User: I'm looking at the surface that a nanobody covers on an IscA/HesB family protein from Desulfatitalea, a family linked to iron-sulfur cluster assembly. The sequence may be one domain of the protein. Both chains are numbered sequentially from their first residue.
Target: MLNVTDAAQERIARFFDDNEIKPIRVFMASRCGGSQMALALDSIHPDDATFEFAGIQYVVDKVFLELAQPIEIDFAGEGFKVTTALPSNGGCGGCGSSESCCS
Starting binder: DVQLQASGGGSVQAGGSLRLSCVASQNIRHFLFMGWYRQVPGSQRERVALIDGDEIEYAGSVEGRFTISRDNAKNSIYLQMNNLKPEDSAVYYCRALDLQNYWGQGTQVTVSS
What does the covered surface look like?

Reply: It has three parts. Target residues F15, I24, L39, A40, L41 and F80 form a greasy patch, which binder L99 in CDR3 fills, with L32 in CDR1 against F15 and F80. Beside it, R11 and R14 offer positive charge, and binder D52 in CDR2 forms salt bridges with both. On the other side is the loop residue E78, met by binder F33, Y37, R47 and R95, while L97 lies against nearby F75. At the edge, H30 bonds to D18 and N19. These structures, and all the effects we discuss, are calculated from modelled interfaces; no experiment has tested them.

User: The first mutant combines R29E, D52E and L99F. What happens?

Reply: R29 only grazes D18, D52 pairs with R11 and R14, and L99 fills the greasy patch. Together the changes are predicted to be strongly harmful, so the starting binder remains the working design. The model no longer settles on a placement it trusts, leaving no contacts to read. R29E puts a negative charge near D18, which may repel, but the trio can't be separated here.

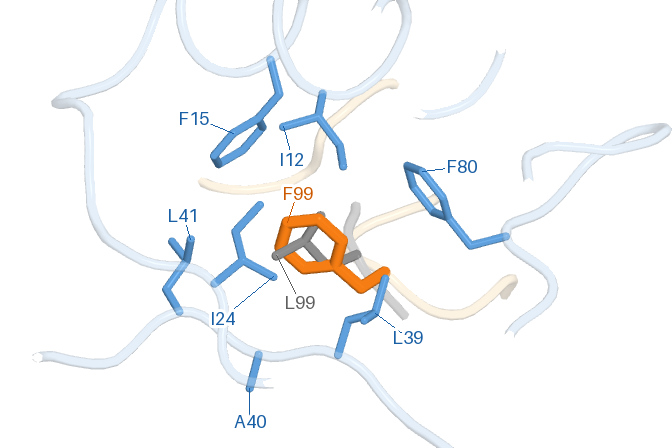
Close-up of L99F near target residues F15, I24, L39, A40, L41 and F80, with the old side chain gray, the new one orange and the target's residues blue. Each close-up shows one of several predicted models, with close polar atoms joined by dashes; the description keeps to bonds found in a majority of the models.

User: Next is F33N, in CDR1. F33 lies against E78, doesn't it?

Reply: Yes, a large aromatic ring against a charged residue. The mutant outperforms the starting binder in silico, and N33 is carried forward. The N33 side chain hydrogen-bonds to the backbone of E78, and L50 now rests against E78, although R95 loses its salt bridge there. A small polar side chain probably suits this polar spot better than a ring.

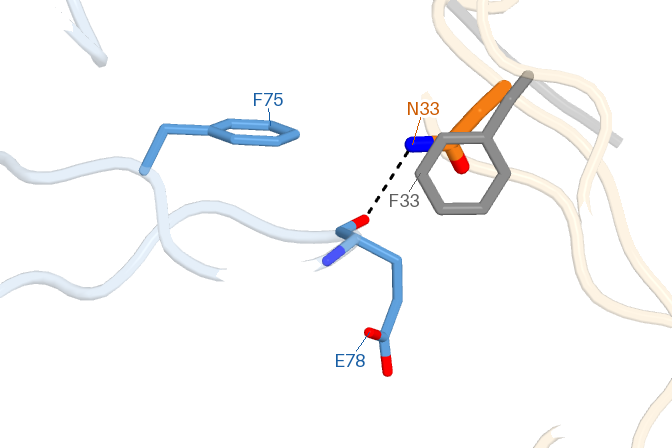
Close-up of F33N, with target residues F75 and E78.

User: What about N101E, late in CDR3?

Reply: N101 has no steady contact with the target. The change is predicted to be helpful, and E101 joins the working design. Yet E101 has no steady contact either, so the contacts don't explain the gain.

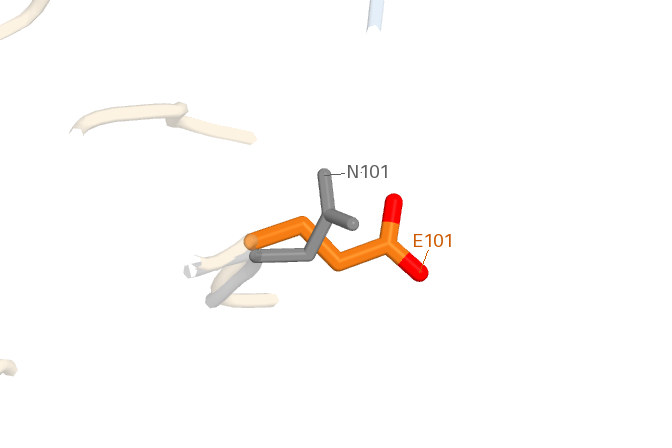
Close-up of N101E, with no target residue close enough to be drawn.

User: Now L99F alone. L99 touches F15, I24, L39, A40, L41 and F80. Would a ring fill that patch as well?

Reply: Not according to the model: the mutant falls far below the working design, which keeps L99. The predicted placement is no longer reliable. Phenylalanine is just as greasy but bulkier, so the likely problem is room. This single change also shows that L99F is enough by itself to spoil the prediction.

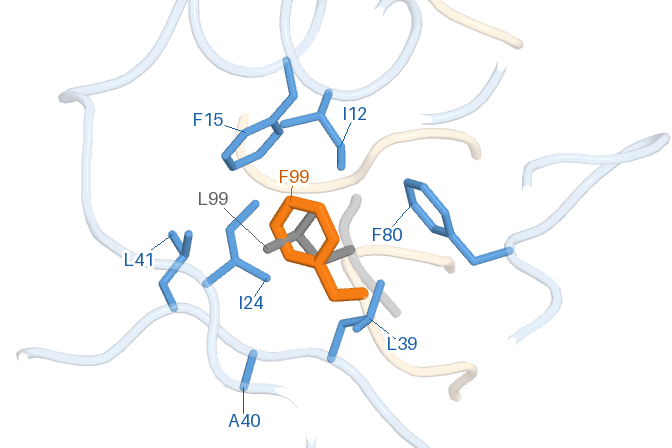
Close-up of L99F, with target residues F15, I24, L39, A40, L41 and F80.

User: L50R puts a positive charge in CDR2, where L50 rests against E78. Does the opposite charge help?

Reply: It is predicted to be very harmful, and L50 stays. No dependable arrangement of the two proteins emerges. Attraction to E78 evidently doesn't make up for the change; a longer, charged side chain may simply fit poorly where a compact greasy one sits.

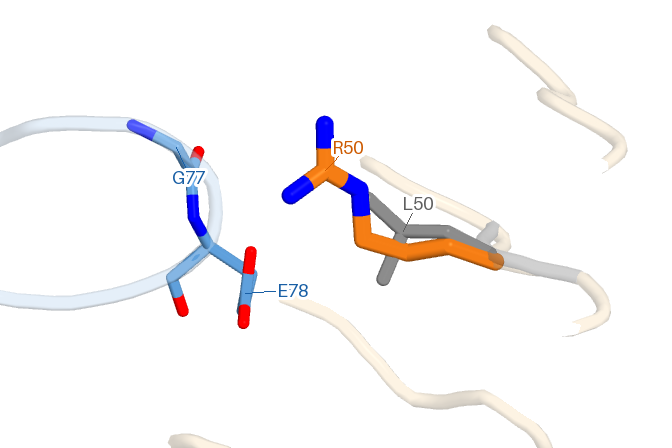
Close-up of L50R laid onto the earlier design's pose, with target residues G77 and E78.

User: L97I seems mild. L97 is the CDR3 residue against F75.

Reply: Mild on paper, but this mutant badly underperforms the working design in silico, so L97 is retained. The model loses confidence in where the binder sits. Isoleucine matches leucine in size and greasiness, which leaves its different, branched shape as the likely culprit.

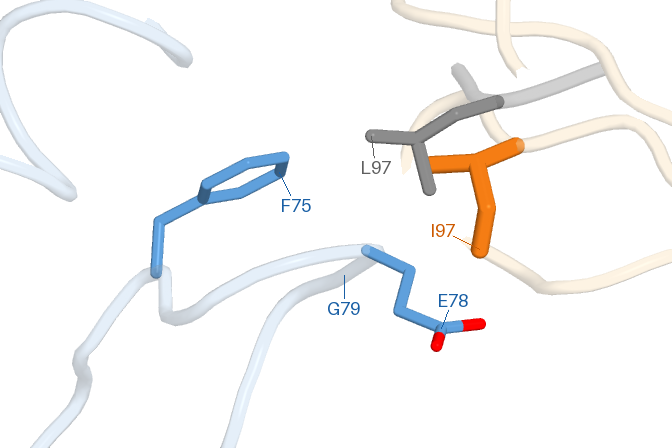
Close-up of L97I, with target residues F75, E78 and G79.

User: And D52Q? D52 holds salt bridges with R11 and R14.

Reply: The change is predicted to be severely harmful, and D52 stays. The modelled complex can't be placed with confidence. Glutamine is polar but uncharged, so it can't form salt bridges with the two arginines, which probably matters here.

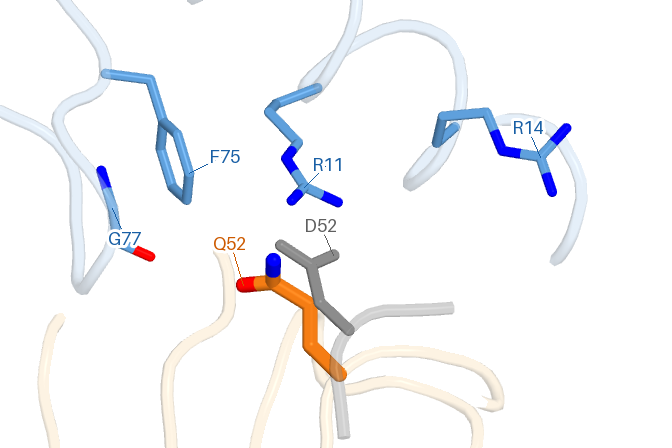
Close-up of D52Q, with target residues R11, R14, F75 and G77.

User: The next mutant carries R29Y, L97I and D98E. What do those positions do?

Reply: In the working design, R29 forms a salt bridge with D18, L97 sits against F75, and D98 lies against F15. The combination ranks far lower, and none of it is kept. Again there is no trustworthy placement. L97I is already harmful alone, which may be enough to explain this; the shares of R29Y and D98E stay unknown.

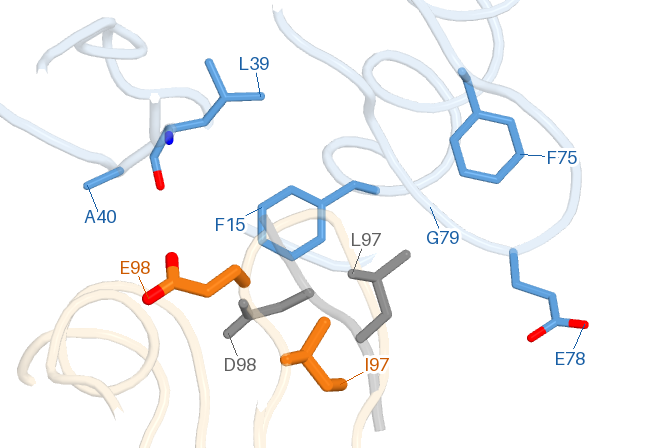
Close-up of D98E and L97I, with target residues F15, L39, A40, F75, E78 and G79.

User: L97N swaps the greasy side chain at F75 for a polar one. Better or worse?

Reply: Worse, by a clear margin but not a drastic one, so L97 remains. N97 makes only glancing contact with F75, E78, G79 and F80. A small polar side chain likely gives F75 too little greasy surface to rest against.

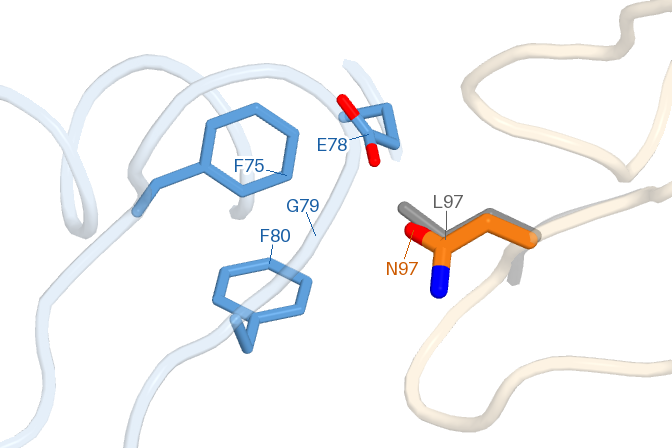
Close-up of L97N, with target residues F75, E78, G79 and F80.

User: Then D52E, G53Q and L97F together?

Reply: D52 pairs with R11 and R14, G53 just brushes R14, and L97 rests against F75. As a set, the changes are predicted to be strongly harmful, and the working design is unchanged. The binder's position becomes uncertain. D52E keeps the negative charge but is longer, G53Q adds bulk and L97F adds a ring, so crowding is a fair guess, without saying which change is to blame.

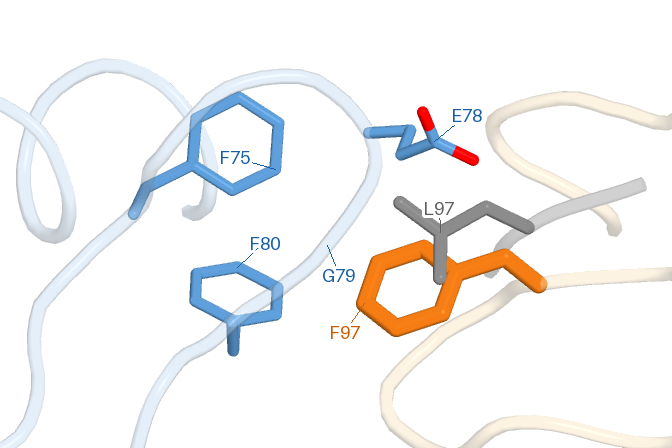
Close-up of L97F, with target residues F75, E78, G79 and F80.

User: How about R95N? R95 in CDR3 reaches E78.

Reply: It hydrogen-bonds to the backbone of E78 and lies against that residue. Losing it is costly: the mutant greatly underperforms in silico, and R95 stays. No convincing complex is modelled. Asparagine is shorter and uncharged, so it probably can't replace arginine's reach and charge beside E78.

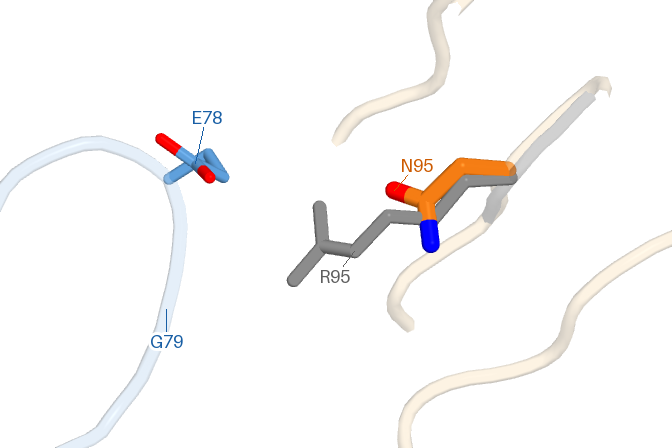
Close-up of R95N laid onto the earlier design's pose, with target residues E78 and G79.

User: R29M, R95G and L99F come as a group. What is at stake?

Reply: The salt bridge from R29 to D18, the hold of R95 on E78, and L99 in its greasy patch. The mutant ranks far below the working design, which carries on unaltered. The model finds no placement it can stand behind. L99F alone does similar damage, so the result says little about R29M or R95G.

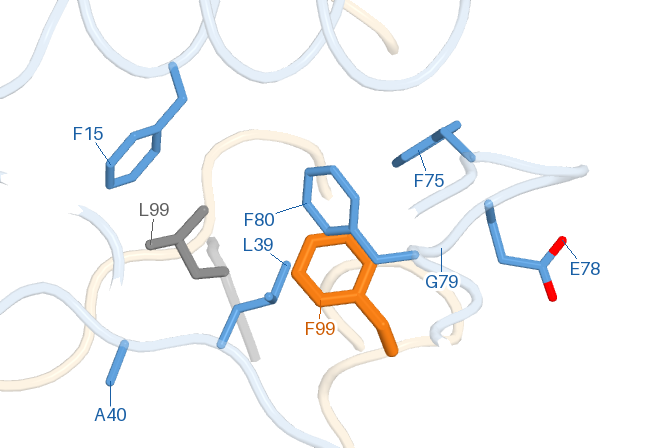
Close-up of L99F laid onto the earlier design's pose, with target residues F15, L39, A40, F75, E78, G79 and F80.

User: And R29A with N33F and L97F?

Reply: R29 pairs with D18, N33 hydrogen-bonds to the backbone of E78, and L97 meets F75. These changes are jointly predicted to be very harmful, so all three residues stay. Confidence in the complex is lost. N33F restores the ring that did less well earlier, and would give up the polar side chain facing E78, but the three effects can't be divided.

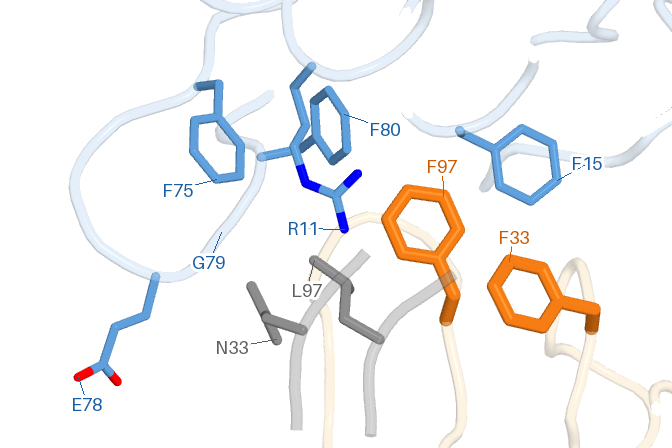
Close-up of L97F and N33F, with target residues R11, F15, F75, E78, G79 and F80.

User: L32Y, L50I and D98R are next.

Reply: L32 lies against R11, R14, F15 and F80, L50 against E78, and D98 against F15. The mutant is much worse in silico, and the working design holds. Its placement can't be relied on. D98R brings a positive charge towards R11 and R14, and L32Y puts a polar group in a largely greasy spot; either might hurt, but neither is tested alone.

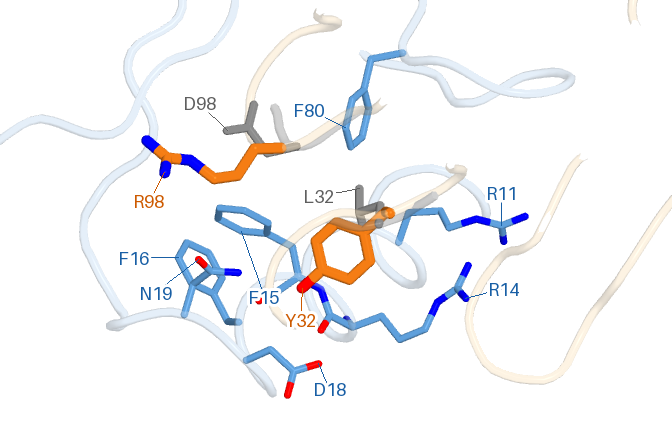
Close-up of L32Y and D98R laid onto the earlier design's pose, with target residues R11, R14, F15, D18, N19 and F80.

User: What do H30R, E57K and D98G do together?

Reply: H30 bonds to N19 and to the backbone of D18, E57 has no steady contact, and D98 lies against F15. The mutant outperforms the working design by a wide margin in silico, so R30, K57 and G98 are all carried forward. R30 keeps its bonds to N19 but not the one to D18; K57 still touches nothing steadily; G98 only skims F15 and F80; and L97 now also meets G79. These modest shifts don't account for so large a gain, and it can't be credited to any one change.

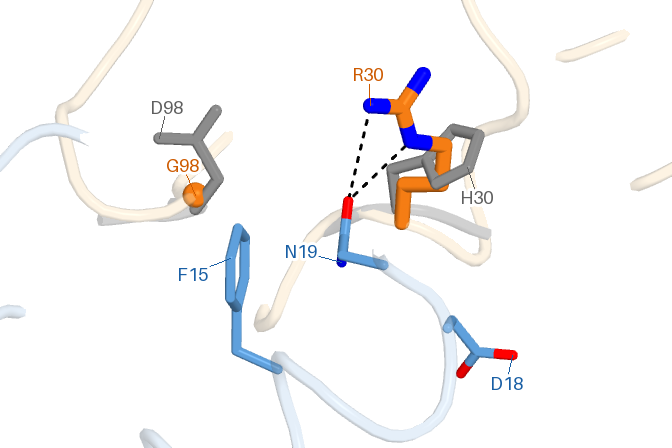
Close-up of H30R and D98G, with target residues F15, D18 and N19.

User: L97H again alters the residue against F75, and now G79. Could histidine do more there?

Reply: It does something different, and is predicted to be harmful, though not drastically. L97 stays. H97 touches G79 and F80 and hydrogen-bonds to the backbone of F80, while R45 comes to rest on G96. What is missing is F75: a more polar ring probably replaces leucine's greasy contact poorly, even with a new hydrogen bond.

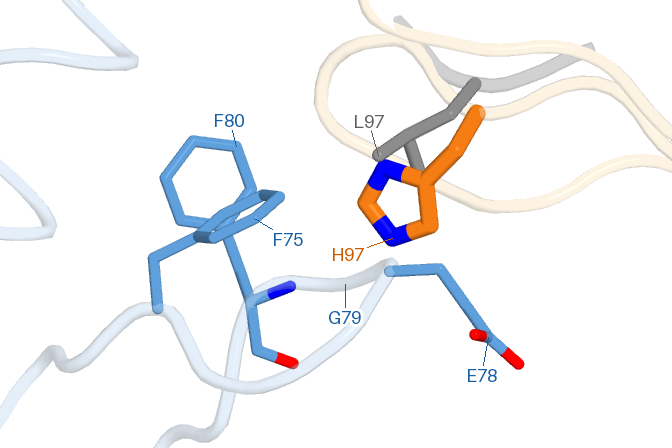
Close-up of L97H, with target residues F75, E78, G79 and F80.

User: G98A adds a little bulk where G98 skims F15 and F80. Does it matter?

Reply: Hardly: the change is predicted to be harmless, with no real gain, so G98 stays. A98 makes the same light contacts, as one might expect from so small an addition. R29 loses its salt bridge with D18, apparently at little cost.

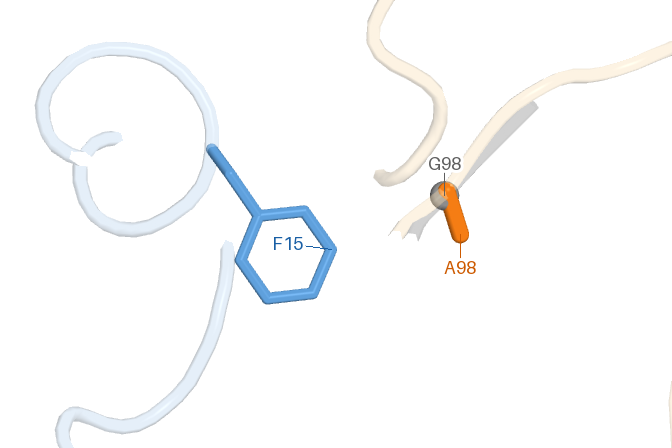
Close-up of G98A, with target residue F15.

User: And E101F, where E101 has no steady contact?

Reply: It performs about level with the working design, so E101 is kept. F101 does reach E78 and G79, but R95 loses its hydrogen bond to the E78 backbone and L97 its contact with G79. The new contacts and the lost ones probably offset each other.

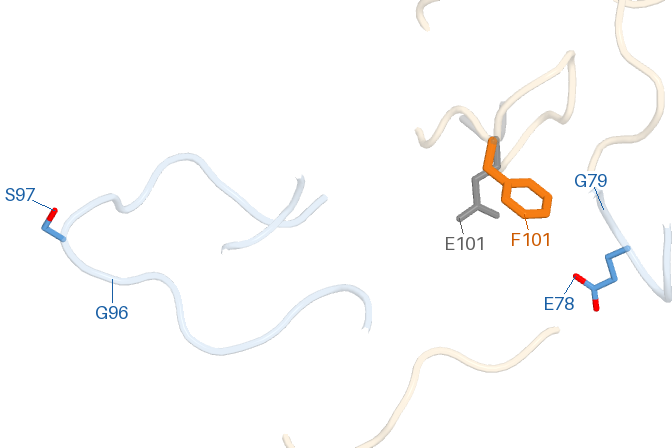
Close-up of E101F, with target residues E78, G79, G96 and S97.

User: So which design ends up best?

Reply: The one carrying H30R, F33N, E57K, D98G and N101E. It is predicted to be far better than the starting binder, with a confidently modelled interface, though whether it truly binds is unknown.
Final binder: DVQLQASGGGSVQAGGSLRLSCVASQNIRRFLNMGWYRQVPGSQRERVALIDGDEIKYAGSVEGRFTISRDNAKNSIYLQMNNLKPEDSAVYYCRALGLQEYWGQGTQVTVSS

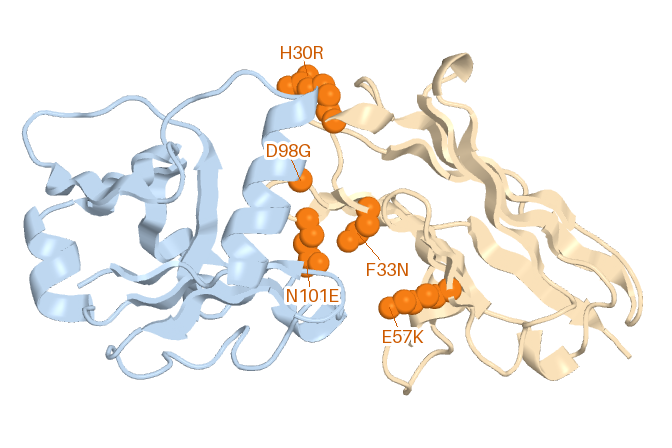
The whole final complex, with the target pale blue, the binder pale orange and the side chains that differ from the start as orange spheres.

User: What does this target want from a binder, then?

Reply: The predictions favor a compact greasy side chain in the patch of F15, I24, L39, A40, L41 and F80: leucine at 99, not the bulkier phenylalanine. Position 97 also favors leucine, against F75. Isoleucine, asparagine and histidine all do worse there alone, and phenylalanine appears only in failing groups.

R11 and R14 call for a negative charge at 52. Aspartate serves, neutral glutamine does not, and glutamate is unproven because it comes only with other changes. Around E78, the predictions favor arginine at 95 and a small polar residue at 33, with leucine rather than arginine at 50. Y37 and R47 also reach E78, and Q100 bonds to the backbone of L39, but none of these three is varied.

Elsewhere the lessons are looser. R30 still bonds to N19, but its gain is shared with K57 and G98. At 98, glycine and alanine are equivalent; at 101, glutamate beats asparagine and matches phenylalanine, for reasons the contacts don't settle. R29 can pair with D18, but its replacements are tested only in groups, so its importance is unclear. Above all, avoid extra bulk in the greasy patch, the loss of charge facing R11 and R14, and the trade of a well-seated leucine for a new polar contact.